A tryptophan sits in a loop at one side of this binding site, flanked by prolines and asparagines. Beside it, a helix lays out a hydrophobic patch of leucines and a phenylalanine. The target is the probable tyrosine-protein phosphatase DG1060, and the binder is a nanobody. Nothing here has been assayed: all structures and effects on binding are a model's predictions.

Target sequence: MAHHIPPLNFGMVADDLYRSGQPNELNFPFLEKLQLKKIIFLAPDDPSQQFQNFVEDQDIELIHLGMDTHQNPWNPISEEIVISALKIILNPDNYPLHIMCNLGRHRTGTVVGCLRKLQRWNLTSIFEEYRRFAGSKVKLLNEQFIELFDTDLVTYNNAPQWLYLS

Starting nanobody: QVQLVESGGGLVQAGGSLRLSCAASGFTFKLYITHWYRQAPGKEREWVAAILSGSGETHYADSVKGRFTISRDNAKNTVYLQMNSLKPEDTAVYYCNVATFARGARLYDYWGQGTQVTVSS

Co-folded model of the target and the binder:
């Protein structure tokens, strides 16, 4: 009997938009069911060899945005990386789409928090979602990043329909 | 003007200890991370340890975990790196760094001039 085990910290951000930590082999059948077109990978290190093989086998485009942060894992991800990720998220041609880092907590949570800001969520709701996925390891600098992030820096045209429903 | 001044470096025998200091002045940032980095000759700069202002949460590179301790004296606006059980591989210039959001969500780094640590066999 096939079992579909979601990857660590898995969640739905919006229709056909998912978030999680980096999958392992036990999670691959679950990911197949999502019919992913693209993955945004935010971790500084390369994904595992098994995950790279899976992505190639499934004809998924893996977009690695985190490589420049190798030297200091404790700083927030850069404004430039967040803008790049949001531009991908705000293009419906990239869907179904999955955003991940190693644990699906801080880097993923920062990008999603800034997305919620684009959706005009109030900061209380944004931080409640961030903290729910971050757990006991909340990062105050990441929350400050989200608060300070200027959504006018992100340009998009034909955005996904769910952006207009909030 | 932001100023970071490192001190406490020197020559020490393997197995010995040193305490580095980073005295900070010239800013009023509320939330920031203080880092220690090191750079050995001919090598890339390597992150060593971090302490977050406010909470005091600390983090360490695996190569120094258990041997080095970062701490902060808020009254003196000074961060310390206590280095124990030193090895020749710890020989480097040690740099203090402050990272904070100075303008919008853009992270800025401020650097000290560095202090030399030399660990002899």
């Amino acid at each position: 009997m096939a079992h579909h085990i979601p990857p660590l910290n898995f969640g739905m951000v919006a229709d056909d938009l998912y978030r999680s930590g980096q999958p392992n082999e036990l999670n691959f059948p679950f990911l197949e069911k999502l019919q992913l077109k693209k993955i945004i990978f935010l971790a500084p290190d390369d994904p595992s060899q098994q995950f790279q093989n899976f992505v190639e086998d499934q004809d998924i485009e893996l977009i690695h945005l985190g490589m420049d942060t190798h030297q200091n894992p404790w700083n927030p991800i850069s404004e430039e990386i967040v803008i790049s990720a949001l531009k991908i998220i705000l293009n419906p041609d990239n869907y179904p789409l999955h955003i991940m880092c190693n644990l699906g907590r801080h880097r993923t949570g920062t990008v999603v928090g800034c997305l919620r800001k684009l959706q005009r969520w109030n900061l209380t709701s944004i931080f409640e979602e961030y903290r729910r996925f971050a757990g006991s390891k909340v990062k105050l600098l990441n929350e400050q990043f989200i608060e300070l992030f200027d959504t006018d820096l992100v340009t998009y045209n034909n955005a996904p329909q769910w952006l207009y429903l909030s | 003007q932001v100023q970071l001044v490192e001190s406490g470096g020197g020559l020490v025998q393997a197995g010995g200890s040193l305490r580095l200091s980073c005295a900070a002045s010239g800013f009023t940032f509320k939330l920031y991370i203080t880092h220690w980095y090191r750079q050995a000759p001919g090598k890339e700069r390597e992150w060593v340890a971090a302490i977050l202002s406010g909470s005091g949460e600390t983090h360490y590179a695996d190569s120094v975990k258990g041997r080095f301790t970062i701490s902060r004296d808020n009254a003196k606006n000074t961060v310390y790196l206590q280095m124990n059980s030193l090895k020749p591989e710890d020989t480097a210039v040690y740099y203090c760094n402050v990272a904070t959001f100075a303008r919008g969500a853009r992270l800025y780094d401020y650097w000290g001039q560095g202090t030399q640590v030399t660990v002899s066999s």

Numbering runs sequentially along each chain, and residues are the nanobody's unless assigned to the target. At the start, Leu31 and Ile33 in CDR1 meet the target's helix around Leu141, while Phe101 and Ala105 in CDR3 cover target Phe145 and Leu148. Framework Trp47 and CDR2's His59 rest against the target's tryptophan, Trp74.

## Candidate 1: A glycine in CDR3

The Ala102Gly variant is predicted to lose affinity. Ala102 has no steady contact with the target, and glycine only grazes target Leu148, so this position's contacts leave the loss unexplained. The starting nanobody remains the working design.

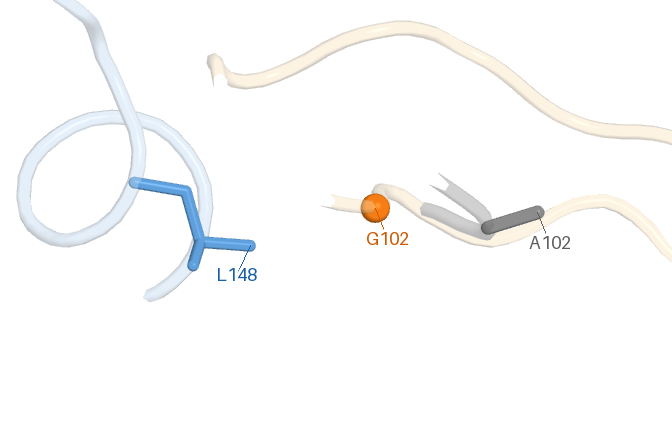
Ala102Gly beside target Leu148, with the old side chain in gray, the new residue in orange and the target in blue. Throughout, dashed lines are the polar contacts of just the one model drawn; the discussion ignores those that don't recur across predictions.

## Candidate 2: Two close relatives

Ile33Leu/Asp109Glu versus the working design: stronger predicted binding. Leu33 keeps isoleucine's contact with target Leu141 and also reaches target Trp74. In CDR3, Asp109 only brushes target Asn75, whereas the longer glutamate hydrogen-bonds to target His70. Either substitution could be responsible, and both carry forward.

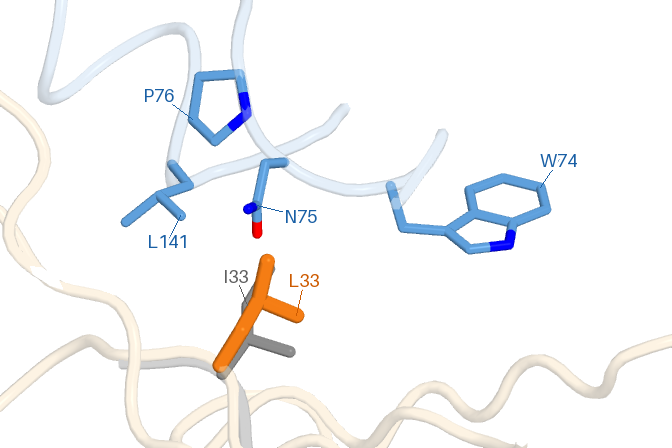
Ile33Leu among target Trp74, Asn75, Pro76 and Leu141.

## Candidate 3: Reshaping CDR1

It seems from the model that Leu31Ile/Leu33Ala/Thr34Met/Glu109Asp binds far less strongly than the working design. No reliable bound structure emerges. Alanine may be too short to span target Trp74 and Leu141 as Leu33 does, but its effect cannot be separated from the others.

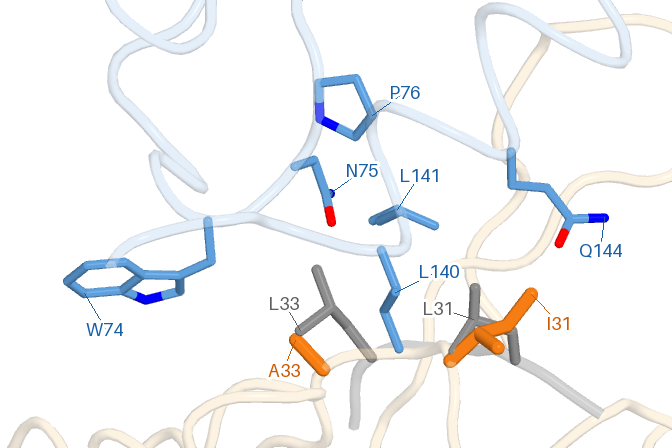
Leu31Ile and Leu33Ala near target Trp74, Leu140, Leu141 and Gln144.

## Candidate 4: Moving charges in CDR3

The Leu33Met/Phe101Ile/Gly104Arg/Arg106Glu variant loses much of its predicted affinity, and its placement is uncertain. Arg106 forms a salt bridge with target Glu79, so glutamate could turn attraction into repulsion. The altered hydrophobic shapes at 33 and 101, or the bulk at 104, may also contribute.

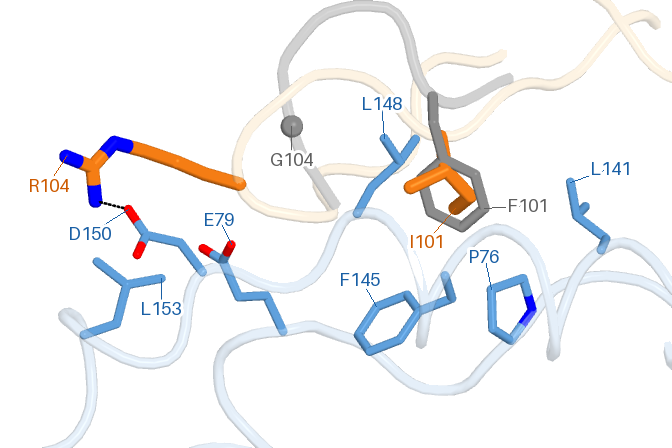
Phe101Ile and Gly104Arg near target Pro76, Glu79, Phe145 and Leu148.

## Candidate 5: Two isoleucines

Leu31Ile/Ala99Ile versus the working design: far weaker in the prediction, with no dependable binding geometry. Leu31 lies against target Leu140, Leu141 and Gln144, while Ala99 in CDR3 skims target Asn75. Isoleucine branches next to the backbone and might fit poorly in either place.

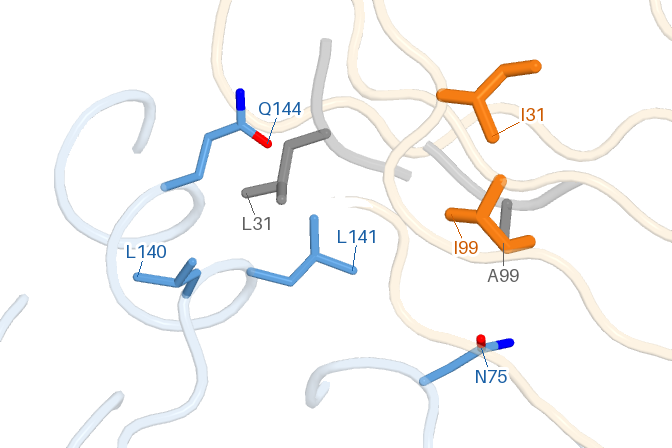
Leu31Ile/Ala99Ile overlaid on the earlier design's pose, with target Asn75, Leu140, Leu141 and Gln144.

## Candidate 6: Lysine at 104

In the model, Gly104Lys seems to bind about as strongly as the working design. Both residues only graze target Leu148, suggesting room for lysine at the interface's edge. Glu109 loses its hydrogen bond to target His70 at no evident cost. The working design keeps glycine.

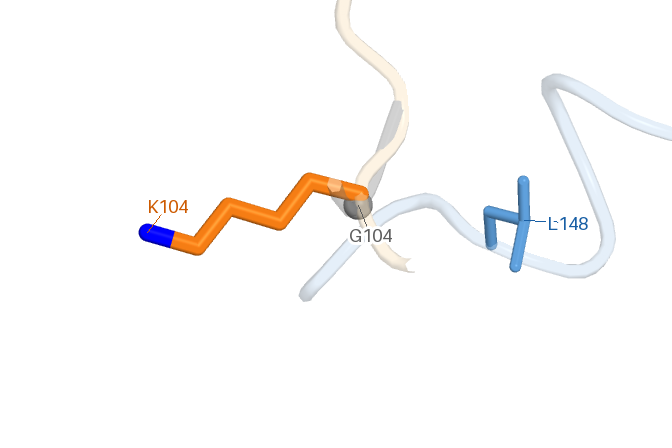
Gly104Lys beside target Leu148.

## Candidate 7: Leucine at 101

The Phe101Leu variant gains predicted affinity and becomes the working design. Leucine retains the ring's contacts with target Pro76, Leu141, Gln144 and Phe145, but gives up target Leu148, whose backbone now hydrogen-bonds to that of Gly104. The smaller hydrophobic side chain may let CDR3 settle more comfortably against the helix.

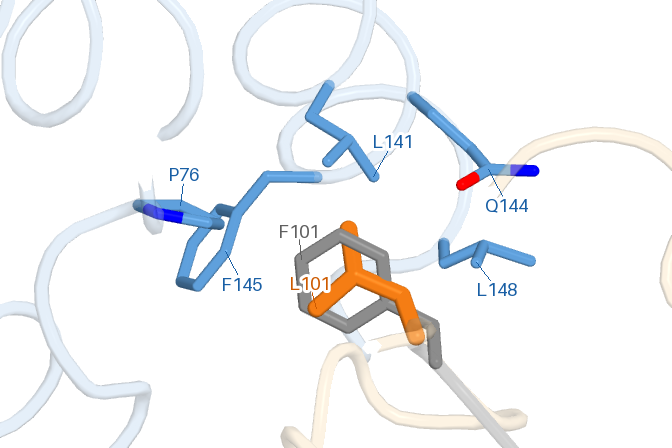
Phe101Leu among target Pro76, Leu141, Gln144, Phe145 and Leu148.

## Candidate 8: Across all three CDRs

Phe29Tyr/Gly54Thr/Ser55Gly/Ala102Gly versus the working design: stronger computed binding, so all four carry forward. Positions 29, 54 and 55 have no steady target contact before or after, and 102 still just brushes target Leu148. Gly104's backbone hydrogen bond disappears, as do Leu33's contact with target Trp74 and Trp47's with target Pro73.

These contacts do not explain the gain. Ala102Gly, unfavorable alone earlier, may simply be riding along.

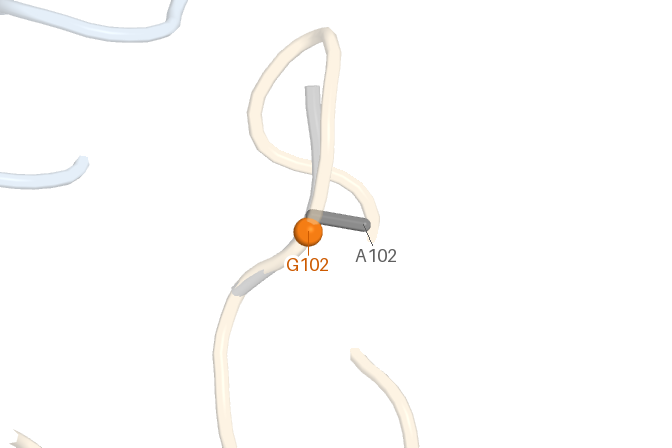
Ala102Gly, with no target residue close enough to draw.

## Candidate 9: Aspartate at 33

Leu33Asp appears in the model to bind far less strongly than the working design. Leucine nestles against target Leu141, whereas aspartate makes only glancing contact with target Trp74, Lys139 and Leu141. Leu31 also loses target Leu141. A carboxylate is costly to pull out of water, which probably makes it a poor partner for this greasy patch.

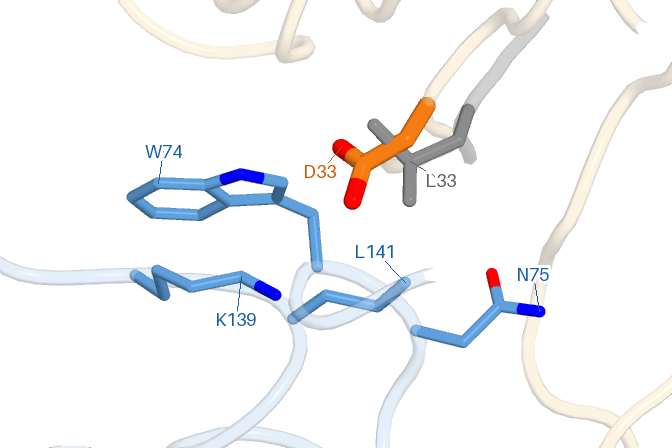
Leu33Asp near target Trp74, Asn75, Lys139 and Leu141.

## Candidate 10: Serine at 31

The Leu31Ser variant suffers a large loss of predicted affinity. Of leucine's partners on the target, serine loses Leu140 and scarcely reaches Leu141 and Gln144. It is probably too short and polar to cover this part of the helix.

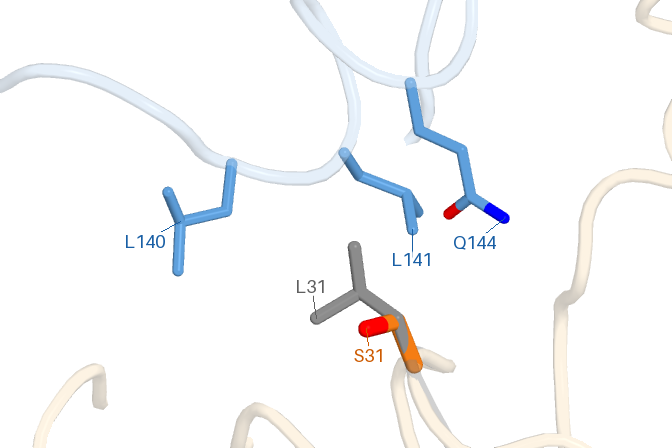
Leu31Ser facing target Leu140, Leu141 and Gln144.

## Candidate 11: Rings against the helix

Leu31His/Leu33Ile/Leu101Phe/Gly104Ala versus the working design: weaker predicted binding. His31 and Phe101 both trade packing against target Gln144 for hydrogen bonds involving the backbone. Ile33 picks up target Trp74, and Ala104 bonds to the backbone of target Leu148. Meanwhile, His35 and Leu107 lose target Asn75, and Trp47 loses target Trp74. The new bonds may not make up for a looser hold on the target's loop.

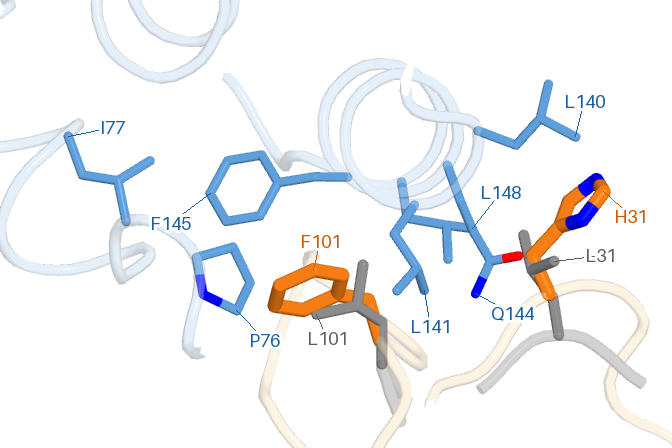
Leu101Phe and Leu31His near target Pro76, Leu140, Leu141, Gln144 and Phe145.

## Candidate 12: Redistributing leucines

It seems that Leu31Glu/Leu52Gly/Leu101Ala/Ala105Leu has far weaker modelled binding than the working design. Glu31 and Ala101 both lose target Leu141, Ala101 also loses target Pro76, and Gly52 in CDR2 gives up target Leu140. Leu105 adds a contact with target Glu79, but the hydrophobic coverage lost elsewhere probably matters more.

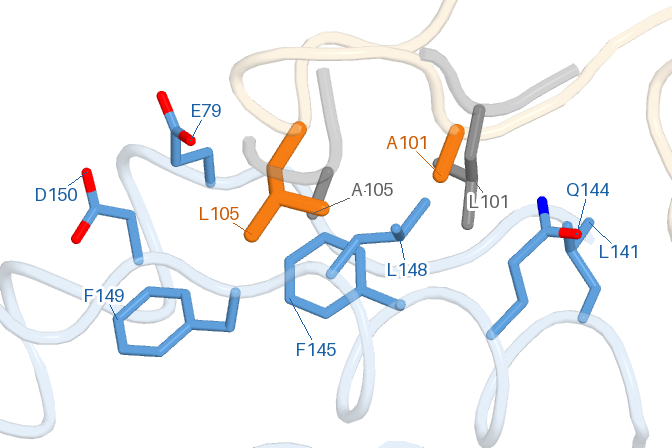
Ala105Leu and Leu101Ala near target Glu79, Leu141, Phe145, Leu148 and Phe149.

## Candidate 13: Aromatics in CDR2, charge in CDR3

The Glu57Trp/His59Tyr/Leu101Lys/Gly104Asn variant is predicted to lose affinity sharply and cannot be placed reliably. Lysine brings charge to a position surrounded by target Pro76, Leu141 and Phe145, a plausible cause. Larger rings near target Lys139 and Trp74 could also interfere.

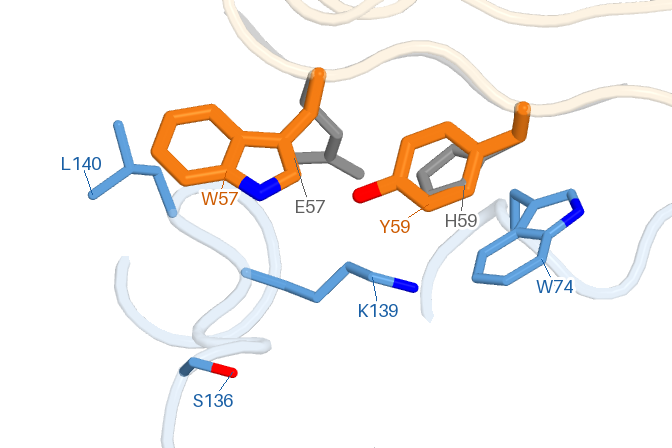
Glu57Trp and His59Tyr overlaid on the earlier design's pose, with target Trp74, Ser136, Lys139 and Leu140.

## Candidate 14: Three reversions and a lysine

Leu33Ile/Leu101Phe/Gly102Ala/Arg106Lys versus the working design: weaker, as computed. Ile33 keeps target Leu141, Phe101 regains target Leu148 as Ala102 drifts from it, and Lys106 forms a salt bridge with target Glu79, which arginine now only brushes. These richer contacts do not explain the loss, although it fits a preference for leucine at 101.

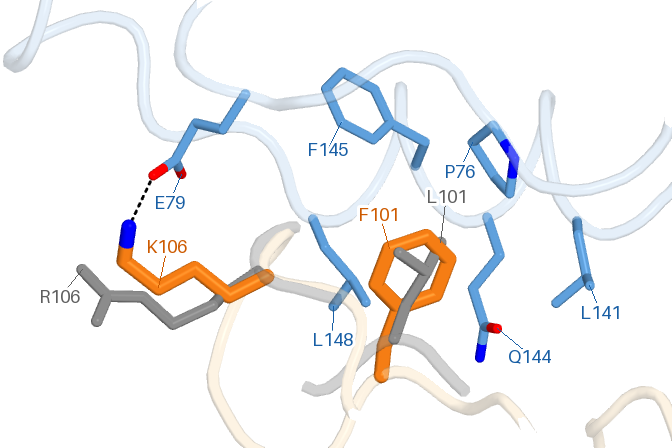
Leu101Phe and Arg106Lys near target Pro76, Glu79, Phe145 and Leu148.

## Candidate 15: Different hydrophobic shapes

Leu31Ile/Leu52Met/Gly104Leu/Leu107Phe seems, by prediction, to bind far less strongly than the working design. Leu52 normally meets target Leu140, and Leu107 target Asn75, but the new complex is too uncertain for comparison. Leu31Ile again accompanies a large loss, making it a suspect, though it has not been tested alone.

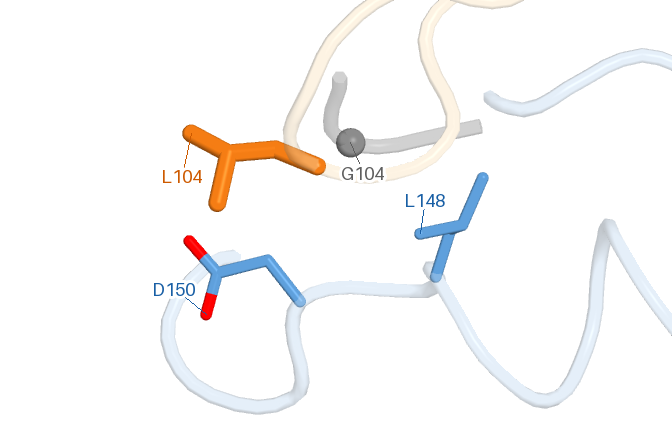
Gly104Leu beside target Leu148 and Asp150.

## Candidate 16: Around the tryptophan loop

The His59Val/Leu107Arg variant loses a great deal of predicted affinity. Position 59 still touches target Trp74, position 107 still touches target Asn75, and CDR3 gains backbone hydrogen bonds to target Leu148. The contacts offer no clear explanation, though losing a ring beside the tryptophan or partly burying a charge could be costly.

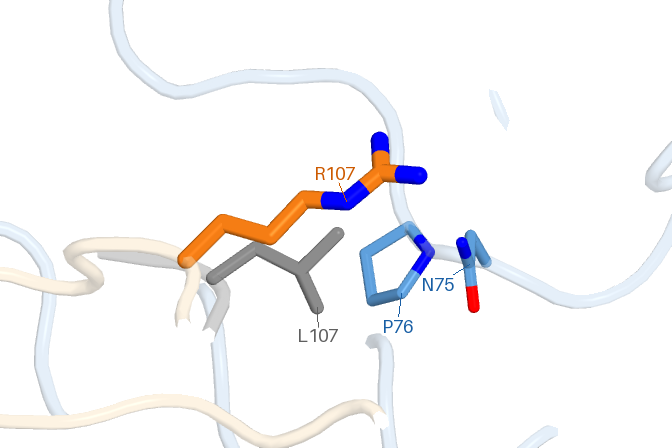
Leu107Arg beside target Asn75 and Pro76.

## Candidate 17: Phenylalanine at 105

Ala105Phe versus the working design: far weaker predicted binding. Alanine's methyl already meets target Phe145, Leu148 and Phe149. The ring adds target Glu79, Asp150 and Leu153, but Leu101 loses target Pro76. The extra bulk may displace CDR3 while shielding acidic groups from water.

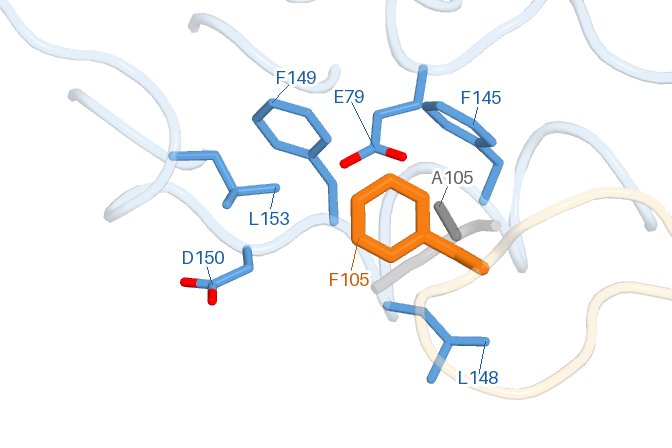
Ala105Phe among target Glu79, Phe145, Leu148, Phe149, Asp150 and Leu153.

## What this target wants

The best design is candidate 8, predicted to bind far more strongly than the start, with a confidently modelled interface. It carries Phe29Tyr/Ile33Leu/Gly54Thr/Ser55Gly/Phe101Leu/Ala102Gly/Asp109Glu.

Final nanobody: QVQLVESGGGLVQAGGSLRLSCAASGFTYKLYLTHWYRQAPGKEREWVAAILSTGGETHYADSVKGRFTISRDNAKNTVYLQMNSLKPEDTAVYYCNVATLGRGARLYEYWGQGTQVTVSS

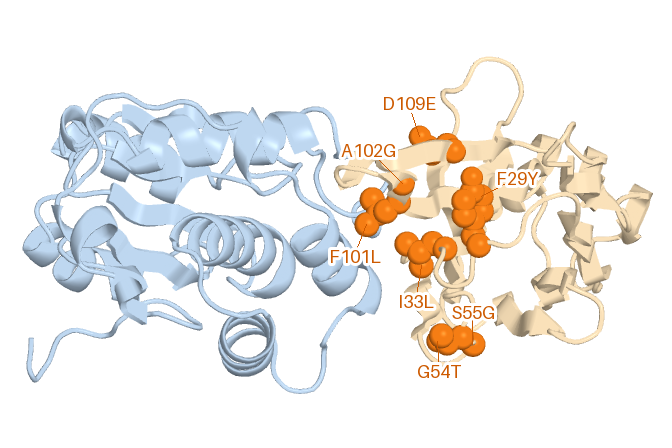
The final complex, with the target in pale blue, the nanobody in pale orange and side chains that differ from the start as orange spheres.

The predictions favor leucines at 31, 33 and 101, gathered around target Leu141, and a small alanine at 105 against target Phe145, Leu148 and Phe149. Leu52 extends that hydrophobic cover to target Leu140. On the target's loop, the favored design uses rings and hydrogen bonds: Trp47 and His59 meet target Trp74, His35 and Tyr37 bond to target Asn72, and His35 and Leu107 engage target Asn75.

Single substitutions argue against serine at 31, aspartate at 33 and phenylalanine at 105. Grouped ones cast doubt on isoleucine at 31, alanine or lysine at 101, and the His59Val/Leu107Arg pair. Overall, the predictions favor hydrophobic side chains sized to fit the helix, and extra contacts or hydrogen bonds alone do not reliably help.